The target is a bacterial protein containing a FAS1-like dehydratase domain, and the sequence used may be just one domain of it. The site is a patch of strands and adjoining loops, approached here with a nanobody.

Target: MTTDYQEEERQVMANLDYDRSVVGVEVEVGHHEVTKEKIIEYAEALGETNPLYLDEEFAKGTPYGGIIAPPLFYNMFSLASGLDPKVNFGTTGFDAGQHAEFFEPVRPGDTIYATSEISSVYAKTGRTGTMVFTVRRTSYRNQNGELTTVVERRNVRRDIRK

Starting nanobody: EVQLQASGGGFVQPGGSLRLSCAASGATISARIVGWFRQAPGKEREFVSAIPAFEGGRHYYADSVKGRFTISRDNSKNTVYLQMNSLRAEDTATYYCAWIRDVKRPEEADYWGQGTQVTVSS

This is the structural model for those sequences.
């Protein structure tokens, strides 16, 4: 037996006012040259003590063969706005968190390319009402086309049941 | 909906040339890494070539095709090309294009369309 919430959720999605044409469309939002100096500056600004990010002689002795950037280095990149699905739902909106996955390290001399897409727009309906989620995926790749970081951020539009 | 379609295959004699096209619909290719793959009967699909999303990025070629094949793109036509020169019998296969998410994991490519047959025979 389908619950009333599942039917309500289906009706919200069917009537939802947003630009469906931007879902799955990936666009470049920036590219940035990475230098050893920028890596060290970022690591020092964060109070990092790991010599892998700071000490070239130490890093040469590791499997990496040299300094690499800390995992969160992608936060230094200024990004253009990606495509906007213009979700028109509810009276309240908020950031529902983000998740990052890490792949190849970022190295001095890399150029890192960032792309953005709306990977999904979906609704969840429950006792407190309906939430409409928008998932934005930002993918970072080096000049060789190797993935370095993927960040997914969820924003929510909400209509609280009264 | 995003779709990739490979075309331009055919029958050709050894030493001949063909140009394959990979046309996208439902999305643009301008921010995508596009790859060519091929599969001969009874063999596993193998990587052939990849073109980066950005000008100045690295073009990739399998060792078996280096110097003979050239990958290119025309973003105004939403199309990637594979120029195949000096064709050999071992190039006979169905050729596919796909979007490569990560060049280190080409098997995880998306939007595999129907392939186009290339037959090289004397």
């Amino acid at each position: 037996m389908t619950t009333d919430y599942q039917e309500e959720e289906r009706q919200v999605m069917a009537n939802l006012d947003y630009d469906r044409s931007v879902v799955g469309v990936e666009v470049e939002v920036g590219h940035h040259e990475v230098t050893k100096e920028k890596i060290i500056e970022y690591a020092e600004a964060l109070g990092e003590t790991n010599p892998l990010y700071l000490d070239e002689e130490f890093a040469k002795g590791t499997p990496y063969g040299g300094i690499i950037a800390p995992p969160l280095f992608y936060n230094m990149f200024s990004l253009a706005s990606g495509l906007d699905p213009k979700v028109n739902f509810g009276t309240t909106g908020f950031d529902a968190g983000q998740h990052a996955e890490f792949f190849e390290p970022v190295r001095p001399g890399d150029t890192i390319y960032a792309t953005s897409e709306i990977s999904s727009v979906y609704a969840k309906t429950g006792r407190t009402g309906t939430m409409v989620f928008t998932v934005r995926r930002t993918s970072y790749r080096n000049q060789n086309g190797e993935l370095t970081t993927v960040v997914e951020r969820r924003n929510v539009r909400r209509d609280i049941r009264k | 909906e995003v779709q990739l379609q490979a075309s331009g295959g055919g029958f050709v004699q050894p030493g001949g040339s063909l140009r394959l096209s990979c046309a996208a619909s439902g999305a643009t290719i301008s921010a995508r890494i596009v790859g060519w793959f091929r599969q001969a009967p009874g063999k596993e699909r193998e990587f052939v070539s990849a073109i980066p999303a950005f000008e100045g990025g690295r073009h990739y070629y399998a060792d078996s095709v280096k110097g003979r094949f050239t990958i290119s793109r025309d973003n105004s036509k939403n199309t990637v090309y594979l120029q195949m020169n000096s064709l050999r019998a071992e190039d006979t296969a169905t050729y596919y294009c796909a979007w490569i998410r990560d060049v280190k994991r080409p098997e995880e490519a998306d939007y595999w369309g129907q392939g186009t047959q290339v037959t090289v025979s004397s």

Residues are numbered sequentially along each chain, not by an antibody scheme. At the start, the binder's CDR1 lay against target E26 and V27, CDR2 against E28 and Y113, and CDR3 along R141 to L147 and beside F103 and E104. Every structure and outcome here reflects how a computational model saw the interface, and none was measured in a lab.

## Round 1: F54W, R101D, D102L

With F54W, R101D and D102L, the binder scored far below the starting design, the first baseline. F54 had rested against target E28 and Y113, while R101 had hydrogen-bonded to target R141 and D102 to the backbone of target L147. The variant could not be placed reliably, so no single mutation could be blamed.

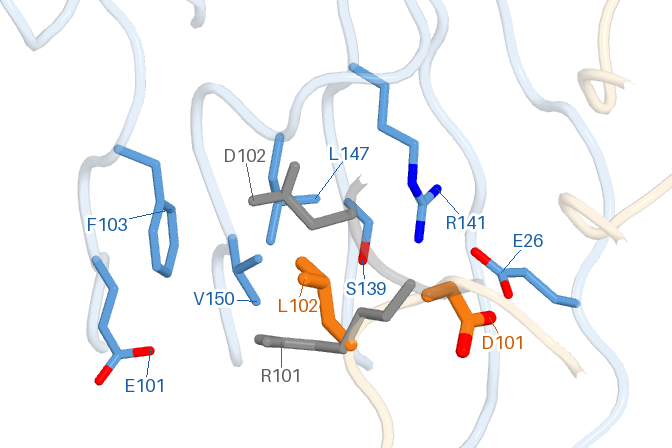
R101D and D102L laid onto the baseline pose near target R141 and L147, with old side chains gray, new ones orange and target residues blue. In every panel, a dashed line is a polar contact in that particular model; the text goes by what most predictions agree on, which may be fewer bonds.

## Round 2: R101F

R101F in CDR3 was predicted to impair binding. The backbone hydrogen bond to target R141 survived, and the ring added contact with target L147 and V150. That hydrophobic contact apparently did not make up for losing arginine.

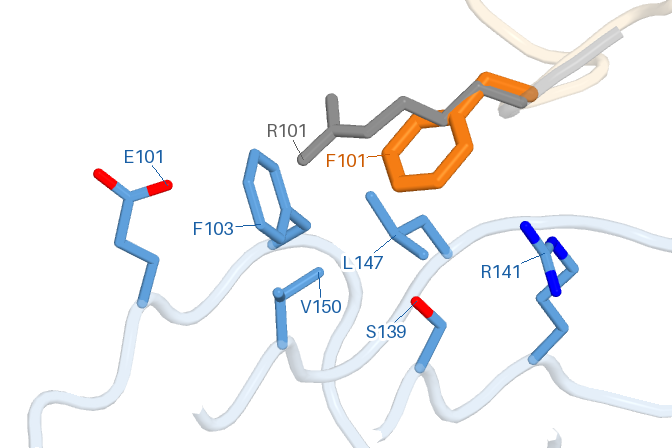
R101F with target R141, L147 and V150.

## Round 3: R32M, G57T

The predicted effect of R32M with G57T was strongly negative. In CDR1, R32 had formed a salt bridge with target E26 and a hydrogen bond to the backbone of target G24, while G57 in CDR2 had only grazed target Q143. No dependable pose emerged. Losing the charge pair may have mattered, as may losing glycine's flexibility.

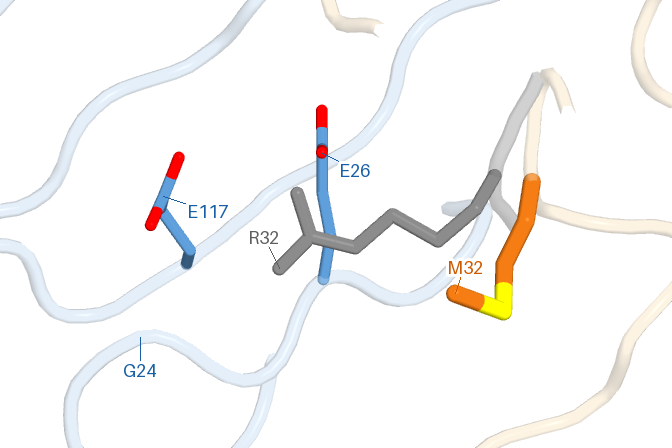
R32M with target G24, E26 and E117.

## Round 4: R32N, E55I, R105W

Together, R32N, E55I and R105W were expected to hurt badly. Asparagine could not reproduce R32's salt bridge to target E26. However, binder R105 had also leaned on target F103 and E55 had brushed target Y113, and with the new placement uncertain, the causes remained entangled.

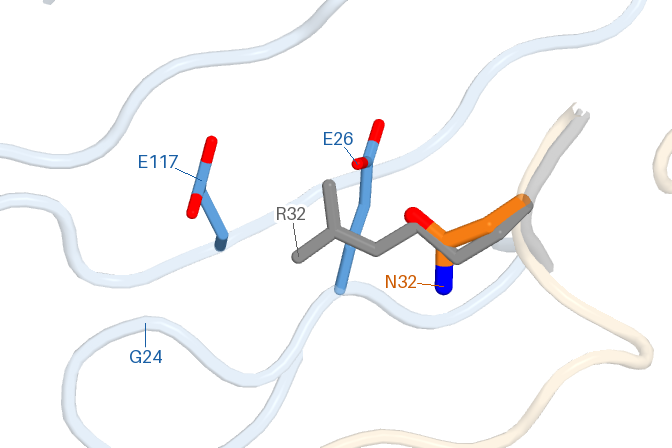
R32N laid onto the baseline pose near target G24, E26 and E117.

## Round 5: A31I

A31I in CDR1 was predicted to improve binding and entered the baseline. Alanine had touched target V27, whereas isoleucine reached E26 too, suggesting that the larger side chain filled this surface better. Elsewhere, binder R58 gained a backbone hydrogen bond to target N144, and K104 a salt bridge with target E146.

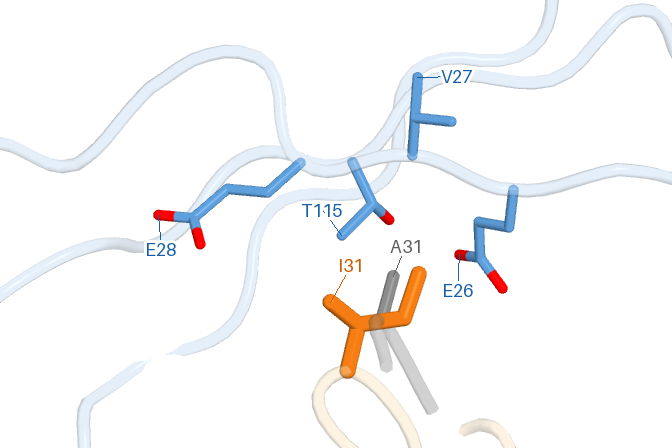
A31I with target E26, V27, E28 and T115.

## Round 6: R101D

On its own, R101D scored far below the new baseline. There, the arginine had paired with target E117, despite lying near the positive target residues R137 and R141. Aspartate formed a salt bridge with R141 and kept the backbone bond to it, but the E117 pairing disappeared, as did binder R58's bond to target N144. Those losses may have outweighed the new charge match.

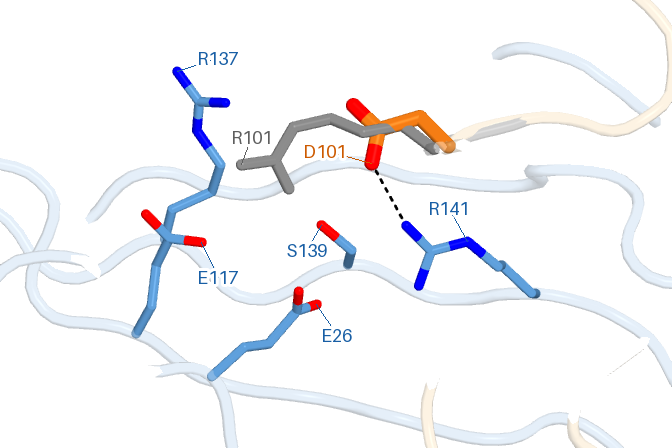
R101D with target E117, R137 and R141.

## Round 7: R32A, F54G

Combining R32A and F54G was predicted to destabilize the complex. The salt bridge to target E26 vanished, and glycine merely skimmed target Y113 where the ring had covered both it and E28. New contacts from binder P52 to target N144 and binder Y111 to target G24 seemingly fell short of compensating.

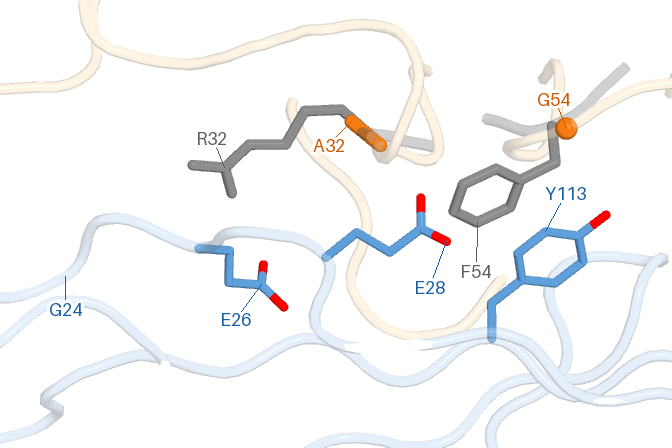
F54G and R32A with target G24, E26, E28 and Y113.

## Round 8: I29F, S30R, E55P

The variant carrying I29F, S30R and E55P scored above the baseline and replaced it. None of these CDR1 and CDR2 positions held a steady target contact before or after, although binder P52 settled against target N144. Direct contacts did not explain the gain; a change in loop shape is one possibility.

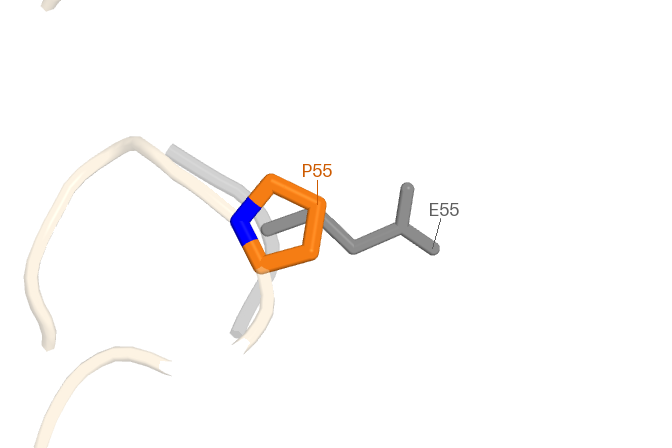
E55P, with no target residue near enough to be drawn.

## Round 9: D102Y, V103A, K104N

The predicted effect of D102Y, V103A and K104N in CDR3 was neutral, and the baseline stayed. Tyrosine reached target S139 and R141, while asparagine took over D102's hydrogen bond to the backbone of target L147. Alanine preserved the main-chain bond with target G145. The new contacts may have offset the loss of binder K104's salt bridge to target E104.

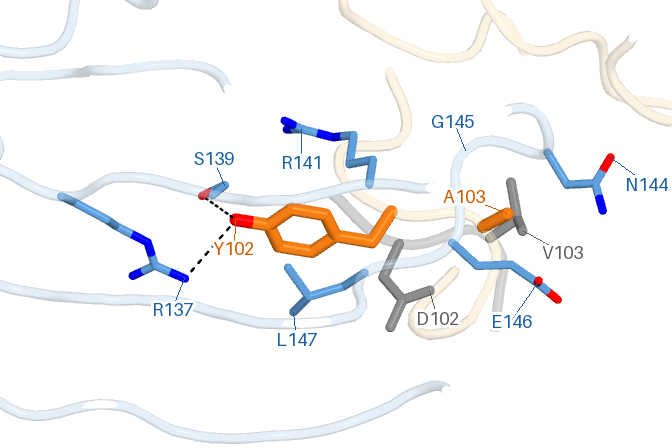
D102Y and V103A with target S139, R141, G145 and L147.

## Round 10: K104P

K104P was predicted to impair binding severely. The lysine had lain against target E104 and E146, and the variant had no trustworthy pose. Since asparagine had been tolerated here alongside other mutations, proline's restricted backbone seemed a likelier cause than lost charge alone.

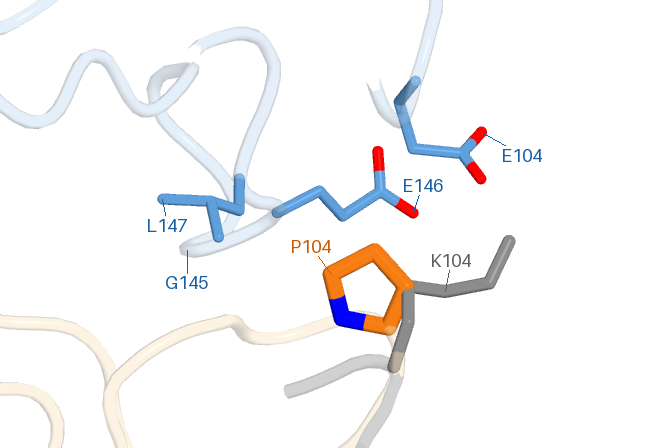
K104P laid onto the baseline pose near target E104, E146 and L147.

## Round 11: I33A, V103L

I33A with V103L was expected to help, and both were carried forward. Alanine gave up I33's contact with target G145, while leucine kept the contact and main-chain bond that valine had made with that glycine. Binder R58 gained a salt bridge to target E146, though I31 left target V27 and F54 left target E28. Shrinking one side chain may have made room for the other, but neither was tested alone.

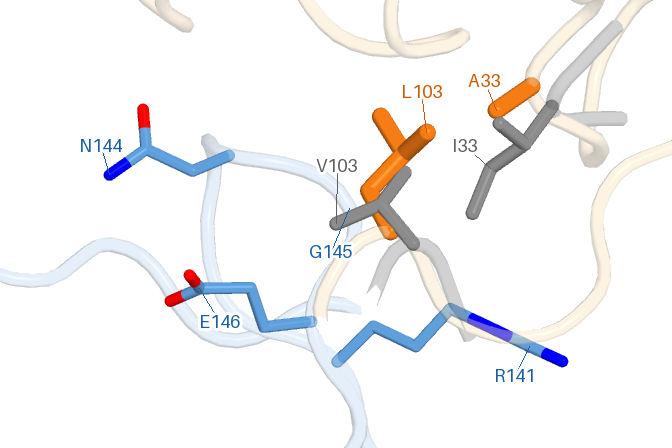
V103L and I33A with target R141, N144, G145 and E146.

## Round 12: F54A

F54A scored level with the baseline and was not kept. Alanine still met target Y113 and also touched Q143, suggesting that an aromatic ring was dispensable in this background.

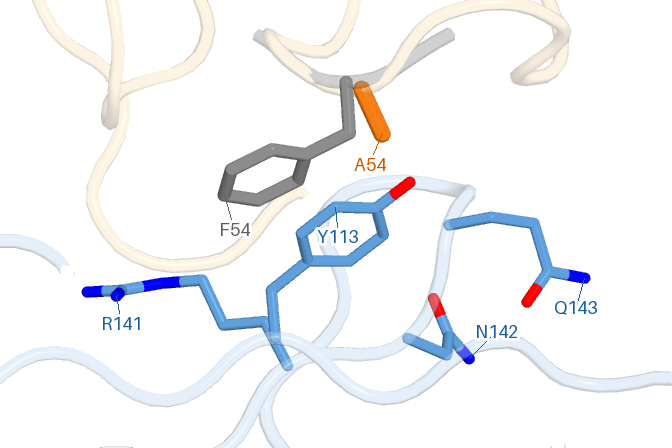
F54A with target Y113 and Q143.

## Round 13: G56P, R58L

G56P and R58L in CDR2 were predicted to destabilize the complex greatly. R58 had held target N144 through a backbone hydrogen bond and E146 through a salt bridge, whereas leucine hardly reached that loop. Proline lost G56's faint contact with target Q143. The binder shifted, also breaking its K104 salt bridge to target E104, and either mutation could have been responsible.

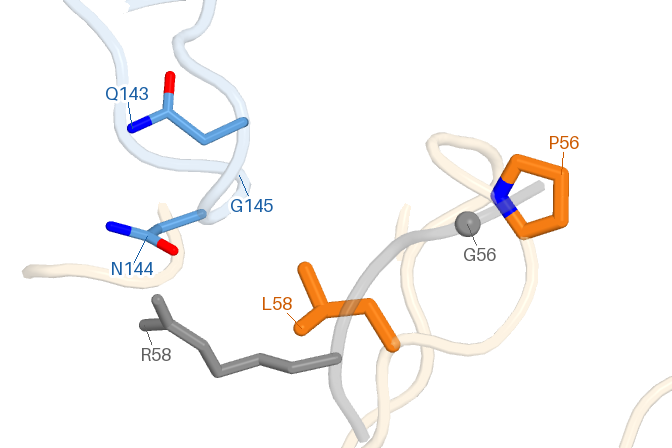
R58L and G56P near target Q143, N144 and G145, with the old binder laid onto the new pose.

## Round 14: I31G, P52F

Pairing I31G with P52F had a large negative predicted effect. Glycine surrendered most of isoleucine's contact with target E26, E28 and T115, and phenylalanine met target R141 and G145 instead of N144. The pose moved, and binder R58 lost its hold on target N144 and E146. Both a gap in CDR1 and crowding in CDR2 were plausible causes.

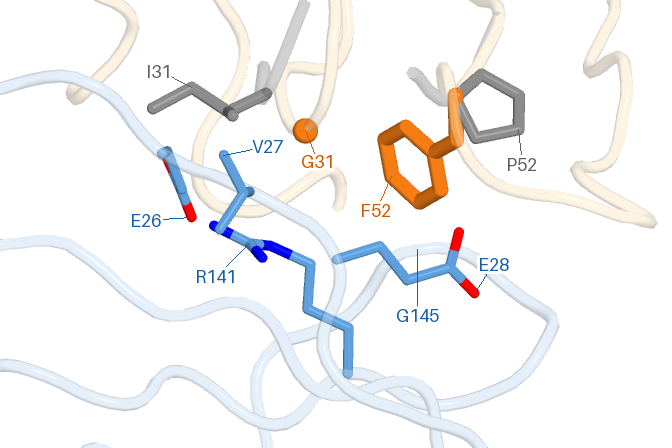
P52F and I31G near target E26, E28, R141 and G145, with the old binder laid onto the new pose.

## Round 15: F54L, L103G

F54L plus L103G was expected to hurt considerably. F54 had contacted target Y113 and L103 target G145, but the variant found no convincing placement. Because position 54 had tolerated alanine, suspicion fell on L103G, which may have loosened CDR3, though it was not isolated.

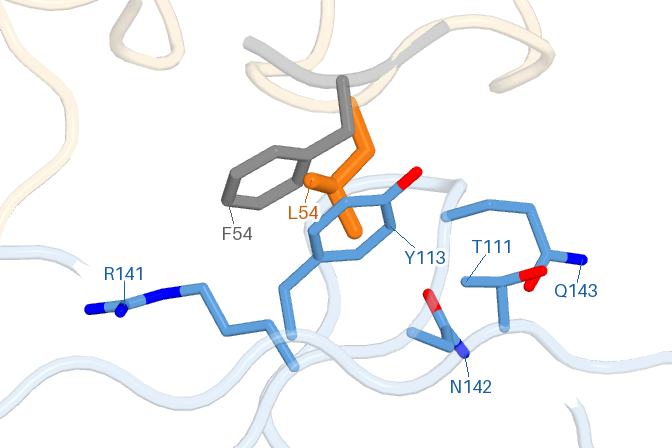
F54L laid onto the baseline pose near target Y113, R141 and Q143.

## Round 16: I31P

I31P scored far below the baseline. Isoleucine had nestled among target E26, E28 and T115, and the proline variant's position was unresolved. Proline probably covered less of that surface and may also have distorted CDR1.

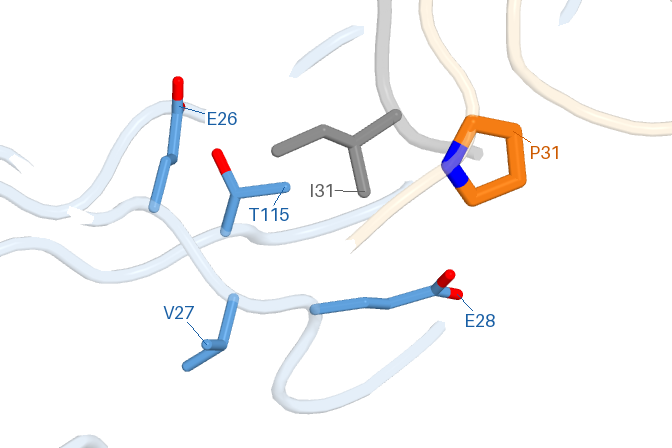
I31P with target E26, V27, E28 and T115.

## Round 17: R58P

R58P was predicted to impair binding sharply. Proline still touched target N144 but lost the backbone hydrogen bond to it and the salt bridge to E146, and binder P52 came away from N144. Simple contact with this loop appeared insufficient without the polar interactions.

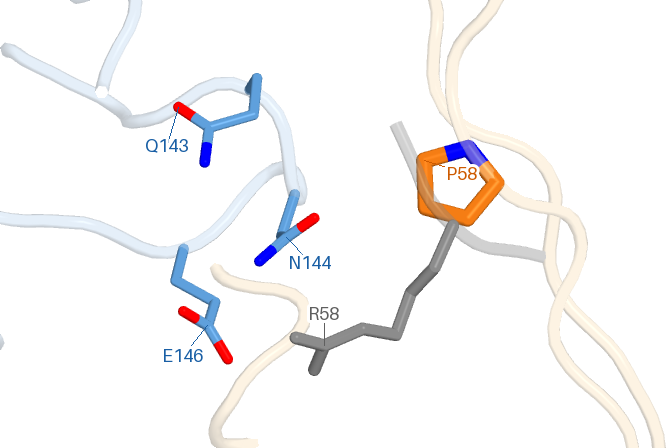
R58P with target Q143, N144 and E146.

## The resulting design

The best design came from round 11 and scored far above the start, with a confidently predicted interface. It carried I29F, S30R, A31I, I33A, E55P and V103L.

Final nanobody: EVQLQASGGGFVQPGGSLRLSCAASGATFRIRAVGWFRQAPGKEREFVSAIPAFPGGRHYYADSVKGRFTISRDNSKNTVYLQMNSLRAEDTATYYCAWIRDLKRPEEADYWGQGTQVTVSS

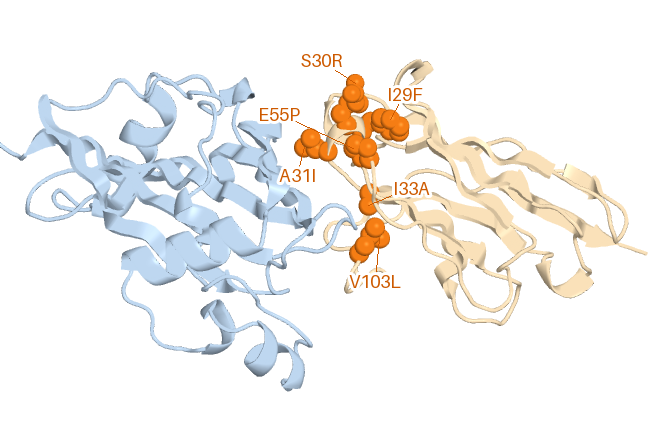
The final complex, with the target pale blue, the binder pale orange and side chains that differ from the start as orange spheres.

## What the target wants

On the target's E26, E28 and T115 surface, the predictions favored a sizeable hydrophobic side chain at binder position 31, where isoleucine was the only gain traced to a single mutation. Beside it, R32 paired with target E26 and seemed worth keeping, although it was only replaced in combinations.

Along target R141 to L147, they favored arginine at binder positions 58 and 101, and an aliphatic residue at 103 whose backbone bonded to target G145, best seen as leucine together with A33. Binder P52 and Y60 supported the contact with target N144, while D102 bonded to target L147 and K104 paired with target E104. Positions 102 to 104 tolerated a joint change that preserved hydrogen bonding to the target backbone, and position 54 accepted either phenylalanine or alanine against target Y113.

The predictions disfavored proline at binder positions 31, 58 and 104, and aspartate or phenylalanine at 101. Glycine at 31, 54 or 103 also warrants caution, though each was tried only alongside another mutation.